# An antibody Fv against a bacterial DUF190 domain-containing protein

An isoleucine set among the polar residues of a helix marked the site on the target, a bacterial DUF190 domain-containing protein. A second helix and charged loops completed the surface. All structures and binding effects described here were computed, not measured.

Target sequence: MKEYTLYVGLNDKDTKNQKISTIEAYKMVENTLLNNDVEGATIYEGRGIYKHENGIKIRETTLIIKTIMFDEKAENKYIDNLKRVVSILKTTLNQESVAVQVKDINSNLW

Starting Fv: VH: QVQLVQSGAEVKKPGASVKVSCKASGYTSTDYLMHWVRQAPGQGLEWMGYILPSQSYTKYNEKFKGKATMTSDTSASTAYMELSSLRSDDTAVYYCARAPDYDSKTADYWGQGTTVTVSS VL: DIVMTQSPSTLSASVGDRVTITCKASQSVKKKLAWYQQKPGKAPKLLISDANKLVSGVPSRFSGSGSGTEFTLTISSLQPDDFATYFCQQNDSAPYTFGQGTKLEIK

Predicted starting complex, target first:
Amino acid sequence: MKEYTLYVGLNDKDTKNQKISTIEAYKMVENTLLNNDVEGATIYEGRGIYKHENGIKIRETTLIIKTIMFDEKAENKYIDNLKRVVSILKTTLNQESVAVQVKDINSNLW
Amino acid sequence: QVQLVQSGAEVKKPGASVKVSCKASGYTSTDYLMHWVRQAPGQGLEWMGYILPSQSYTKYNEKFKGKATMTSDTSASTAYMELSSLRSDDTAVYYCARAPDYDSKTADYWGQGTTVTVSS
Amino acid sequence: DIVMTQSPSTLSASVGDRVTITCKASQSVKKKLAWYQQKPGKAPKLLISDANKLVSGVPSRFSGSGSGTEFTLTISSLQPDDFATYFCQQNDSAPYTFGQGTKLEIK
Repeated sequence: MKEYTLYVGLNDKDTKNQKISTIEAYKMVENTLLNNDVEGATIYEGRGIYKHENGIKIRETTLIIKTIMFDEKAENKYIDNLKRVVSILKTTLNQESVAVQVKDINSNLW
Repeated sequence: QVQLVQSGAEVKKPGASVKVSCKASGYTSTDYLMHWVRQAPGQGLEWMGYILPSQSYTKYNEKFKGKATMTSDTSASTAYMELSSLRSDDTAVYYCARAPDYDSKTADYWGQGTTVTVSS
Repeated sequence: DIVMTQSPSTLSASVGDRVTITCKASQSVKKKLAWYQQKPGKAPKLLISDANKLVSGVPSRFSGSGSGTEFTLTISSLQPDDFATYFCQQNDSAPYTFGQGTKLEIK
């Protein structure tokens, strides 16, 4: 089984500020996941920080999306669904990129 | 293969409205955004906005907010653009055009264009 | 809005010539720059994406270069089919603005 983690920053790539409200961003993320056959996900809010080499400090709200692929036979379809989600969120939230982590896990439903 | 077929030419009077259609085939239209671009007679190309059909998401060039309304019918693989309160300077060819992948904003396939003529 | 300025506005050339069309952006658009060809009465056709990526099916005599604010489209050996109007477009920030066009005419 694999766990996918998406890191979606909320600062607009052009203005360098957050233009969408965090509440609206949650709604967009939830709707995008549900509309693209993601079985289930946990979304939590983080505070991203970064310092550029030029000294500029960046602070942004980041939505952290964790989802688990339980059916290994459907792996390719699941990856295609997540790629579609990332592409949509990059467009609707005006992001340059979305960090994606993949992790091998042992997970069960009790 | 990929085709975008637009509705036919329209002649309208000032104050009327027009709805241009763009039927997509040869690909899964809900996976790609659709641009609308206009070209006035003898002039260059002007980006009007795009729609992402599956998400009912639109982005407009501010110049066309209130003038243009972009919608889609995902079951018919058809995008629409309605122009309201037409004036003579709305006379142009209107194109629909598809982006080539999920995050690109280029236009790799274009409709044949729809000529809208506004004259009294 | 990012202003895209093409030069020259009109270019006269002969078959076999090497031609270069330039496009300047009013601010950096990174490599988010596309080139289109348009013939009279027809829709534009994408030639180059991401400044230098040749689209499948486009002849290899077309090439693009540049990044940031300055970009070029080059046709290495002009063919009769290449007489058309060429547009650049930035795809970095909405509104995704086009250059004014360069008309390539037969000399």

Binder residues are labelled VH or VL, and numbering is sequential along each chain.

1. The first candidate combined VH L33->S and VH D103->Q. The leucine grazed target T91, while the aspartate made a backbone hydrogen bond to target S87 and a salt bridge with K90. Versus the starting design, predicted binding was far worse. No reliable pose emerged, so the loss of the charge pair or of the leucine's bulk remained only a possible cause.

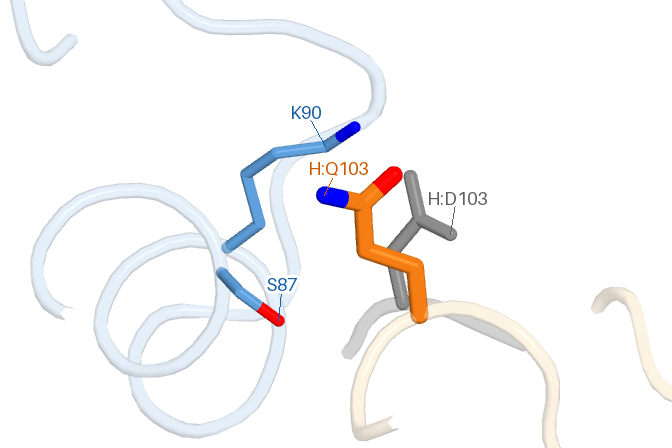
VH D103->Q beside target S87 and K90, with the old side chain gray, the new one orange and target residues blue. These views use one predicted model apiece and draw its polar contacts as dashes; the text follows the consensus of the predictions, so the two can differ.

2. VH D31->N came with VH Y57->F. The aspartate lightly touched target R84, and the tyrosine lay against target M28 and T92. The pair was predicted to leave binding about unchanged, and the starting design remained the incumbent. VH N31 rested on target R84, while VH F57 kept only target T92. The tyrosine hydroxyl seemed dispensable here, unless a gain and a loss had cancelled.

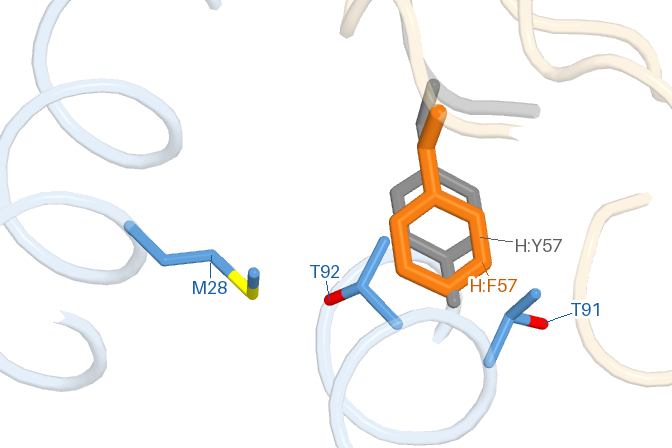
VH Y57->F with target M28, T91 and T92.

3. VH Y50->V and VH L52->Y replaced a ring resting on target T91 and a leucine brushing target I88. The incumbent was expected to remain the better binder. VH Y52 reached target M28 and I88, but VH V50 had no lasting contact. The pose shifted, gaining some contacts while loosening those of CDR-H3 with target S87 and K90. Relocating the ring probably changed how the Fv sat on the helix.

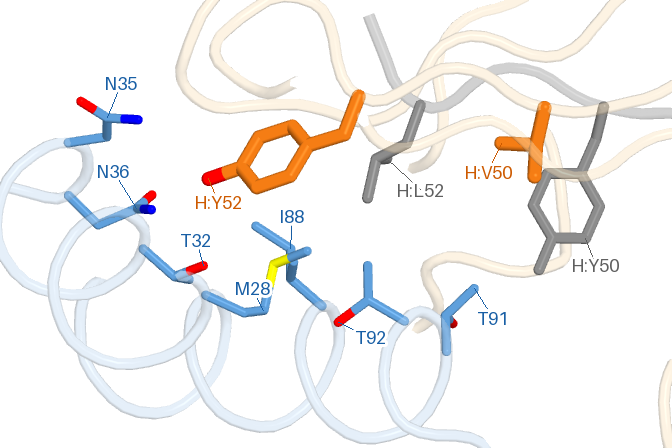
VH L52->Y and VH Y50->V near target M28, I88 and T91.

4. VH Q55->S and VL S93->N altered a glutamine packed against target I88 and a serine hydrogen-bonded to target D14. Relative to the incumbent, computed affinity was greatly lowered. The Fv could not be placed with confidence, leaving no contacts to explain the drop.

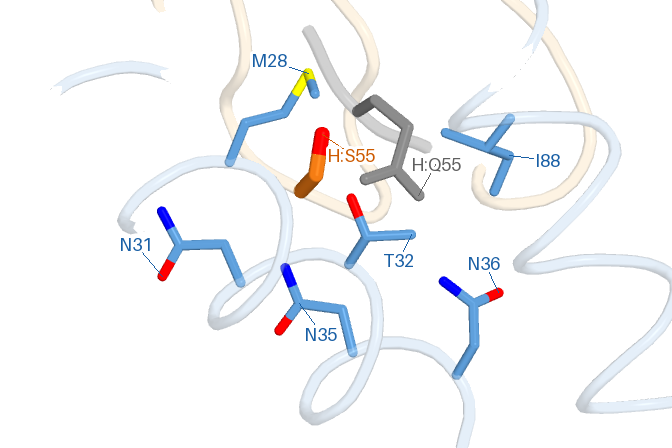
VH Q55->S near target N31, T32, N35 and I88.

5. VH Q55->L was paired with VH K105->R. The glutamine lay on target I88, and the lysine only skimmed target T91. The pair appeared beneficial to modelled binding, and this candidate became the incumbent. In a shifted pose, VH L55 met target M28 and N31. VH R105 packed against target T91 and hydrogen-bonded to the backbones of K90 and Q95, despite the like charge of nearby K13. VH D103 lost its salt bridge. Arginine's several hydrogen-bond donors plausibly suited the backbone carbonyls at the helix end, although neither replacement was tested alone.

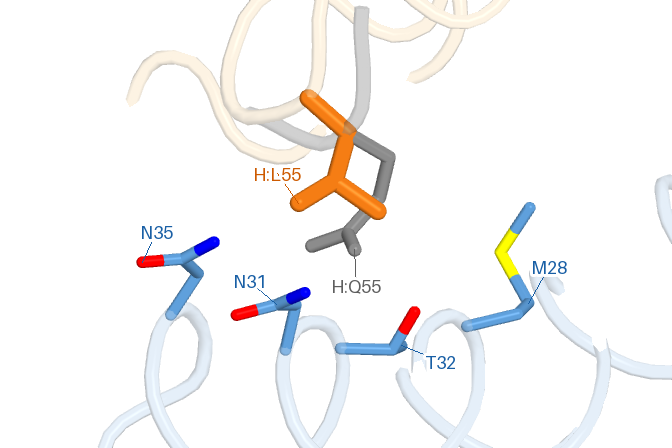
VH Q55->L with target M28, N31, T32 and N35, the old binder laid onto the new pose.

6. VH L52->V and VL S93->F changed a leucine now seated on target I88 and a serine hydrogen-bonded to target K13 and D14. Versus the incumbent, this candidate was predicted to bind far worse. It gave no dependable pose. A phenyl side chain cannot replace a hydroxyl's hydrogen bonds, and valine may have fallen short of the helix.

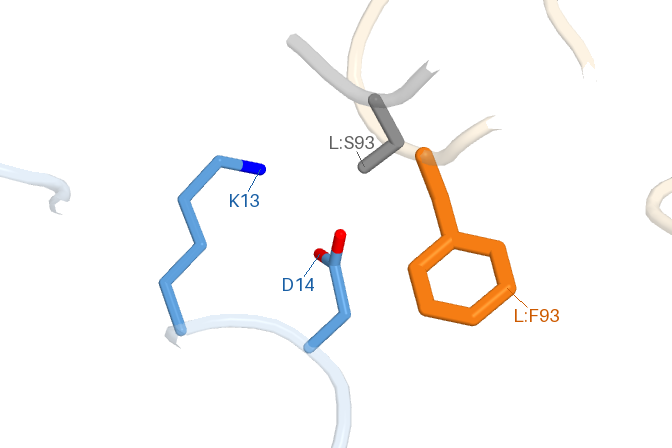
VL S93->F beside target K13 and D14.

7. VH Y32->F accompanied the reversion VH L55->Q. The tyrosine leaned on target R84, and the leucine on target M28 and N31. In the computational screen, the pair weakened binding severely. Without a credible pose, the effect of losing the hydroxyl could not be separated from that of losing the leucine.

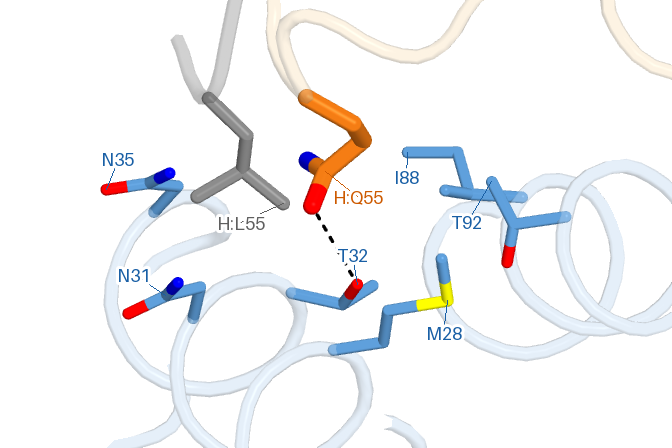
VH L55->Q among target M28, N31, T32 and I88.

8. VH L55->Q was next combined with VL K30->S. The leucine covered target M28 and N31, and the lysine formed a salt bridge with target E96 while lying near K13. The incumbent was predicted to be the better binder by far. The candidate's placement was uncertain, though the missing salt bridge was a plausible contributor.

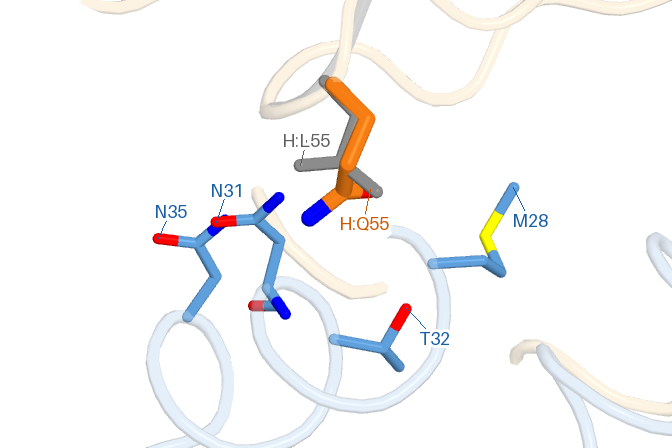
VH L55->Q with target M28, N31, T32 and N35, the variant laid onto the earlier pose.

9. VH Y102->R and VH D103->E changed neighbours in CDR-H3. The tyrosine hydrogen-bonded to target D80 and lay against K83, and the aspartate made a backbone hydrogen bond to target S87. Modelled affinity fell far below the incumbent's. VH E103 formed a salt bridge with target K90, but VH R102 sat against the positive target R84. The pose moved, and VH Y32, L33 and L52 lost their packing on the helix. Repulsion and lost packing may have outweighed the new charge pair.

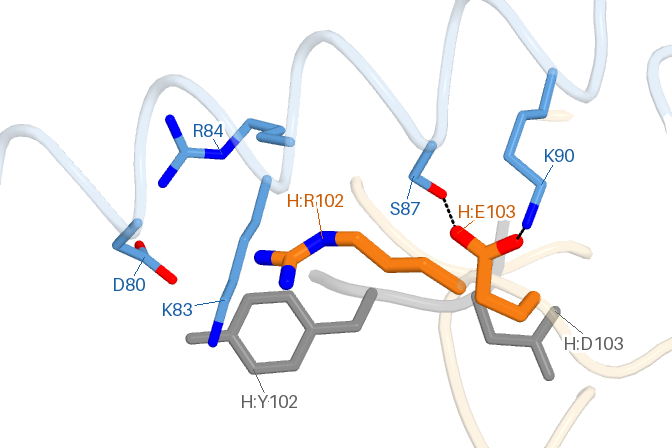
VH Y102->R and VH D103->E with target D80, K83, R84, S87 and K90.

10. VH L55->Q was joined by VH P100->L. The outgoing leucine touched target M28 and N31, whereas the proline had no lasting target contact. The pair appeared strongly beneficial to predicted binding and was carried forward as the incumbent. VH Q55 lay against target N31 and hydrogen-bonded to T32. VH D31 gained a hydrogen bond to target N36 and packing on I88, and VH Y50 bonded to the backbone of target T91. VH L100 made no steady contact itself. Since the same reversion had fared badly in candidates 7 and 8, replacing proline may have helped indirectly, perhaps by letting CDR-H3 settle differently.

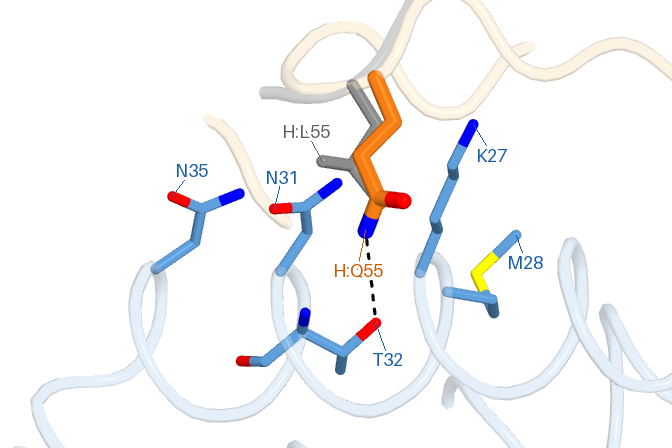
VH L55->Q near target M28, N31 and T32.

11. VL K32->P and VL Y96->V removed a lysine near the like-charged target K90 and a tyrosine that grazed target T91. Versus the incumbent, computed binding was worse. Neither new residue engaged the target steadily, and the contacts just gained by VH D31 and Y50 disappeared. Any relief of repulsion may have been outweighed by altered loop shape or VH–VL packing.

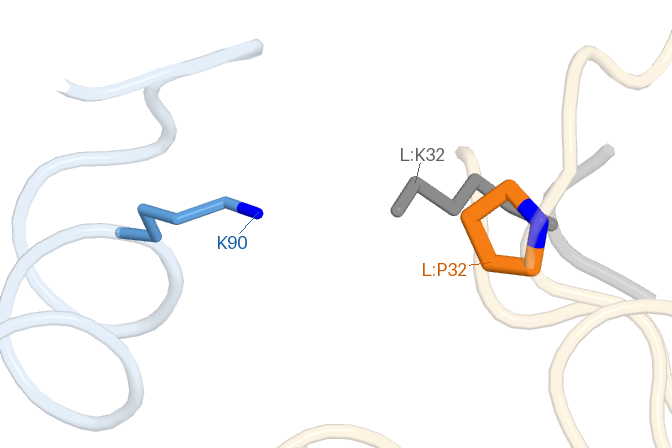
VL K32->P beside target K90.

12. VH D103->N came with VL V29->I. The aspartate held its backbone hydrogen bond to target S87, and the valine had no stable target contact. These replacements were predicted to weaken binding greatly. VH N103 only brushed target K83, V86, S87 and K90, and in the shifted pose VH D31 left target N35 and N36 for R84. The aspartate may have helped position the loop, though an indirect effect of the isoleucine was also possible.

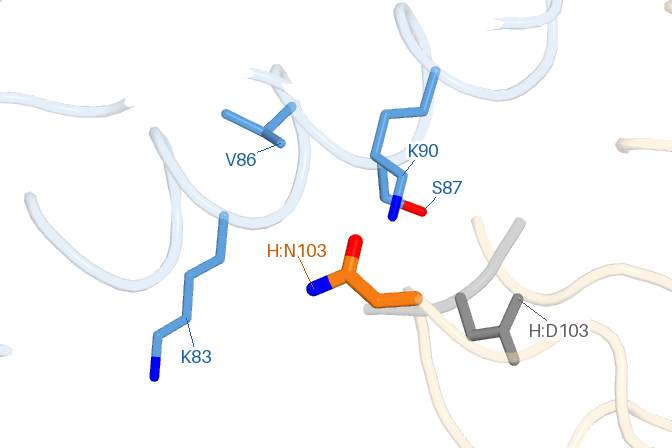
VH D103->N with target K83, V86, S87 and K90.

13. VH Y57->G was combined with VH R105->E. The tyrosine covered target M28 and T92 and hydrogen-bonded to the latter's backbone. The arginine lay on target T91 and bonded to N94 and the backbones of K90 and Q95. The incumbent was expected to remain much the better binder. No trustworthy pose resulted. Glycine offers no side chain for packing, and glutamate cannot donate arginine's hydrogen bonds, so either could have been responsible.

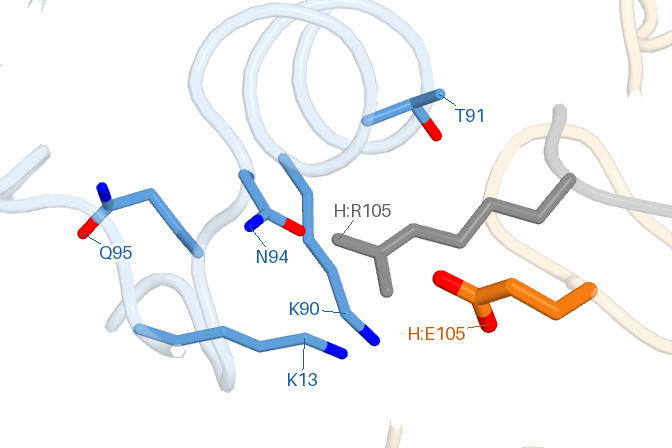
VH R105->E with target K13, K90, T91, N94 and Q95.

14. VH S104->D and VL K30->S replaced a serine hydrogen-bonded to target S87 and the lysine paired with target E96. Relative to the incumbent, predicted affinity was sharply lowered. VH D104 kept the hydrogen bonds and added packing on target S87 and I88, but VL S30 lost contact, and VH D31 gave up contacts with target N35, N36 and I88. As in candidate 8, the lost salt bridge was a suspect, though the larger, charged aspartate may also have mattered.

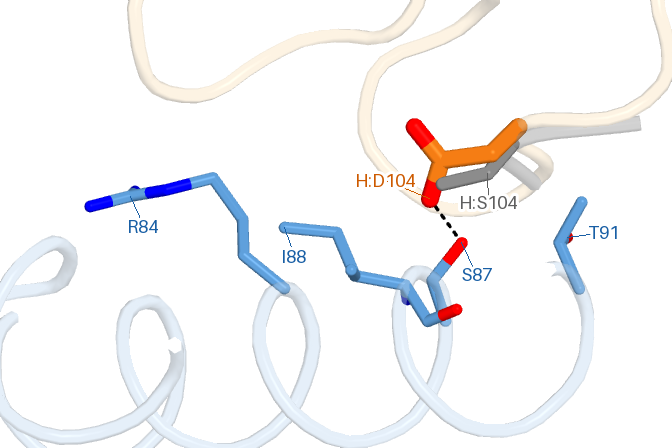
VH S104->D with target R84, S87, I88 and T91.

15. VH Y57->T and VL S93->H changed the ring on target M28 and T92 and the serine bonded to target K13 and D14. The pair appeared detrimental to modelled binding. VH T57 scarcely reached the ring's former partners, while VL H93 packed against and bonded to target D14 but lost K13. Reduced packing and the missing hydrogen bond were both likely costs.

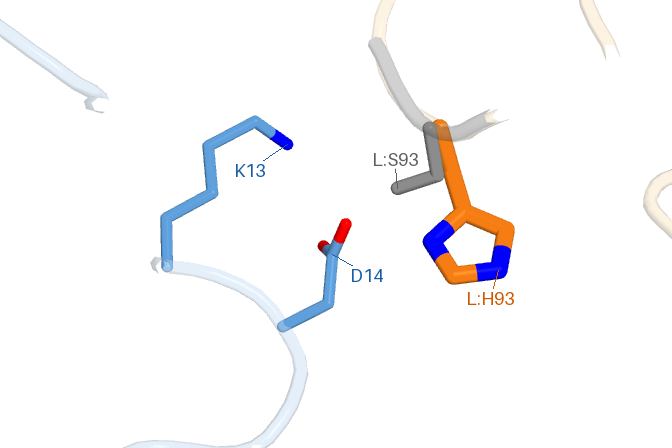
VL S93->H beside target K13 and D14.

The best design overall was candidate 10, which differed from the start only by VH P100->L and VH K105->R. It was predicted to bind far better than the starting Fv, with a confidently modelled interface.

Final Fv: VH: QVQLVQSGAEVKKPGASVKVSCKASGYTSTDYLMHWVRQAPGQGLEWMGYILPSQSYTKYNEKFKGKATMTSDTSASTAYMELSSLRSDDTAVYYCARALDYDSRTADYWGQGTTVTVSS VL: DIVMTQSPSTLSASVGDRVTITCKASQSVKKKLAWYQQKPGKAPKLLISDANKLVSGVPSRFSGSGSGTEFTLTISSLQPDDFATYFCQQNDSAPYTFGQGTKLEIK

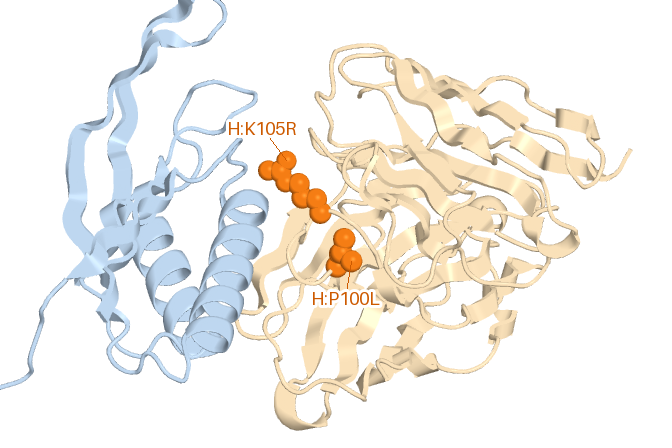
The whole final complex, with the target pale blue, the binder pale orange and the side chains that differ from the start as orange spheres.

Because replacements came in pairs, preferences at single positions remained inferences. Along the target helix from D80 to T92, the predictions favored aromatic or aliphatic packing from VH Y32, L33, Y50, L52, Y57 and Y102, with VH D103 and S104 hydrogen-bonding to target S87. At the helix end, they favored arginine at VH 105 as a long hydrogen-bond donor. Leucine was preferred to proline at VH 100, despite making no steady contact.

Polar VH D31, S54 and Q55 suited target N31, T32, N35 and N36 on the other helix. At the loops, the predictions favored VL K30 opposite target E96, VL D92 opposite target K13, and a small hydroxyl side chain at VL 93 for target K13 and D14. They disfavored candidates that shrank the rings at VH 50 or 57, replaced VH D103 or VL K30, enlarged VL S93, or placed a positive charge at VH 102 or a negative one at VH 104 or 105.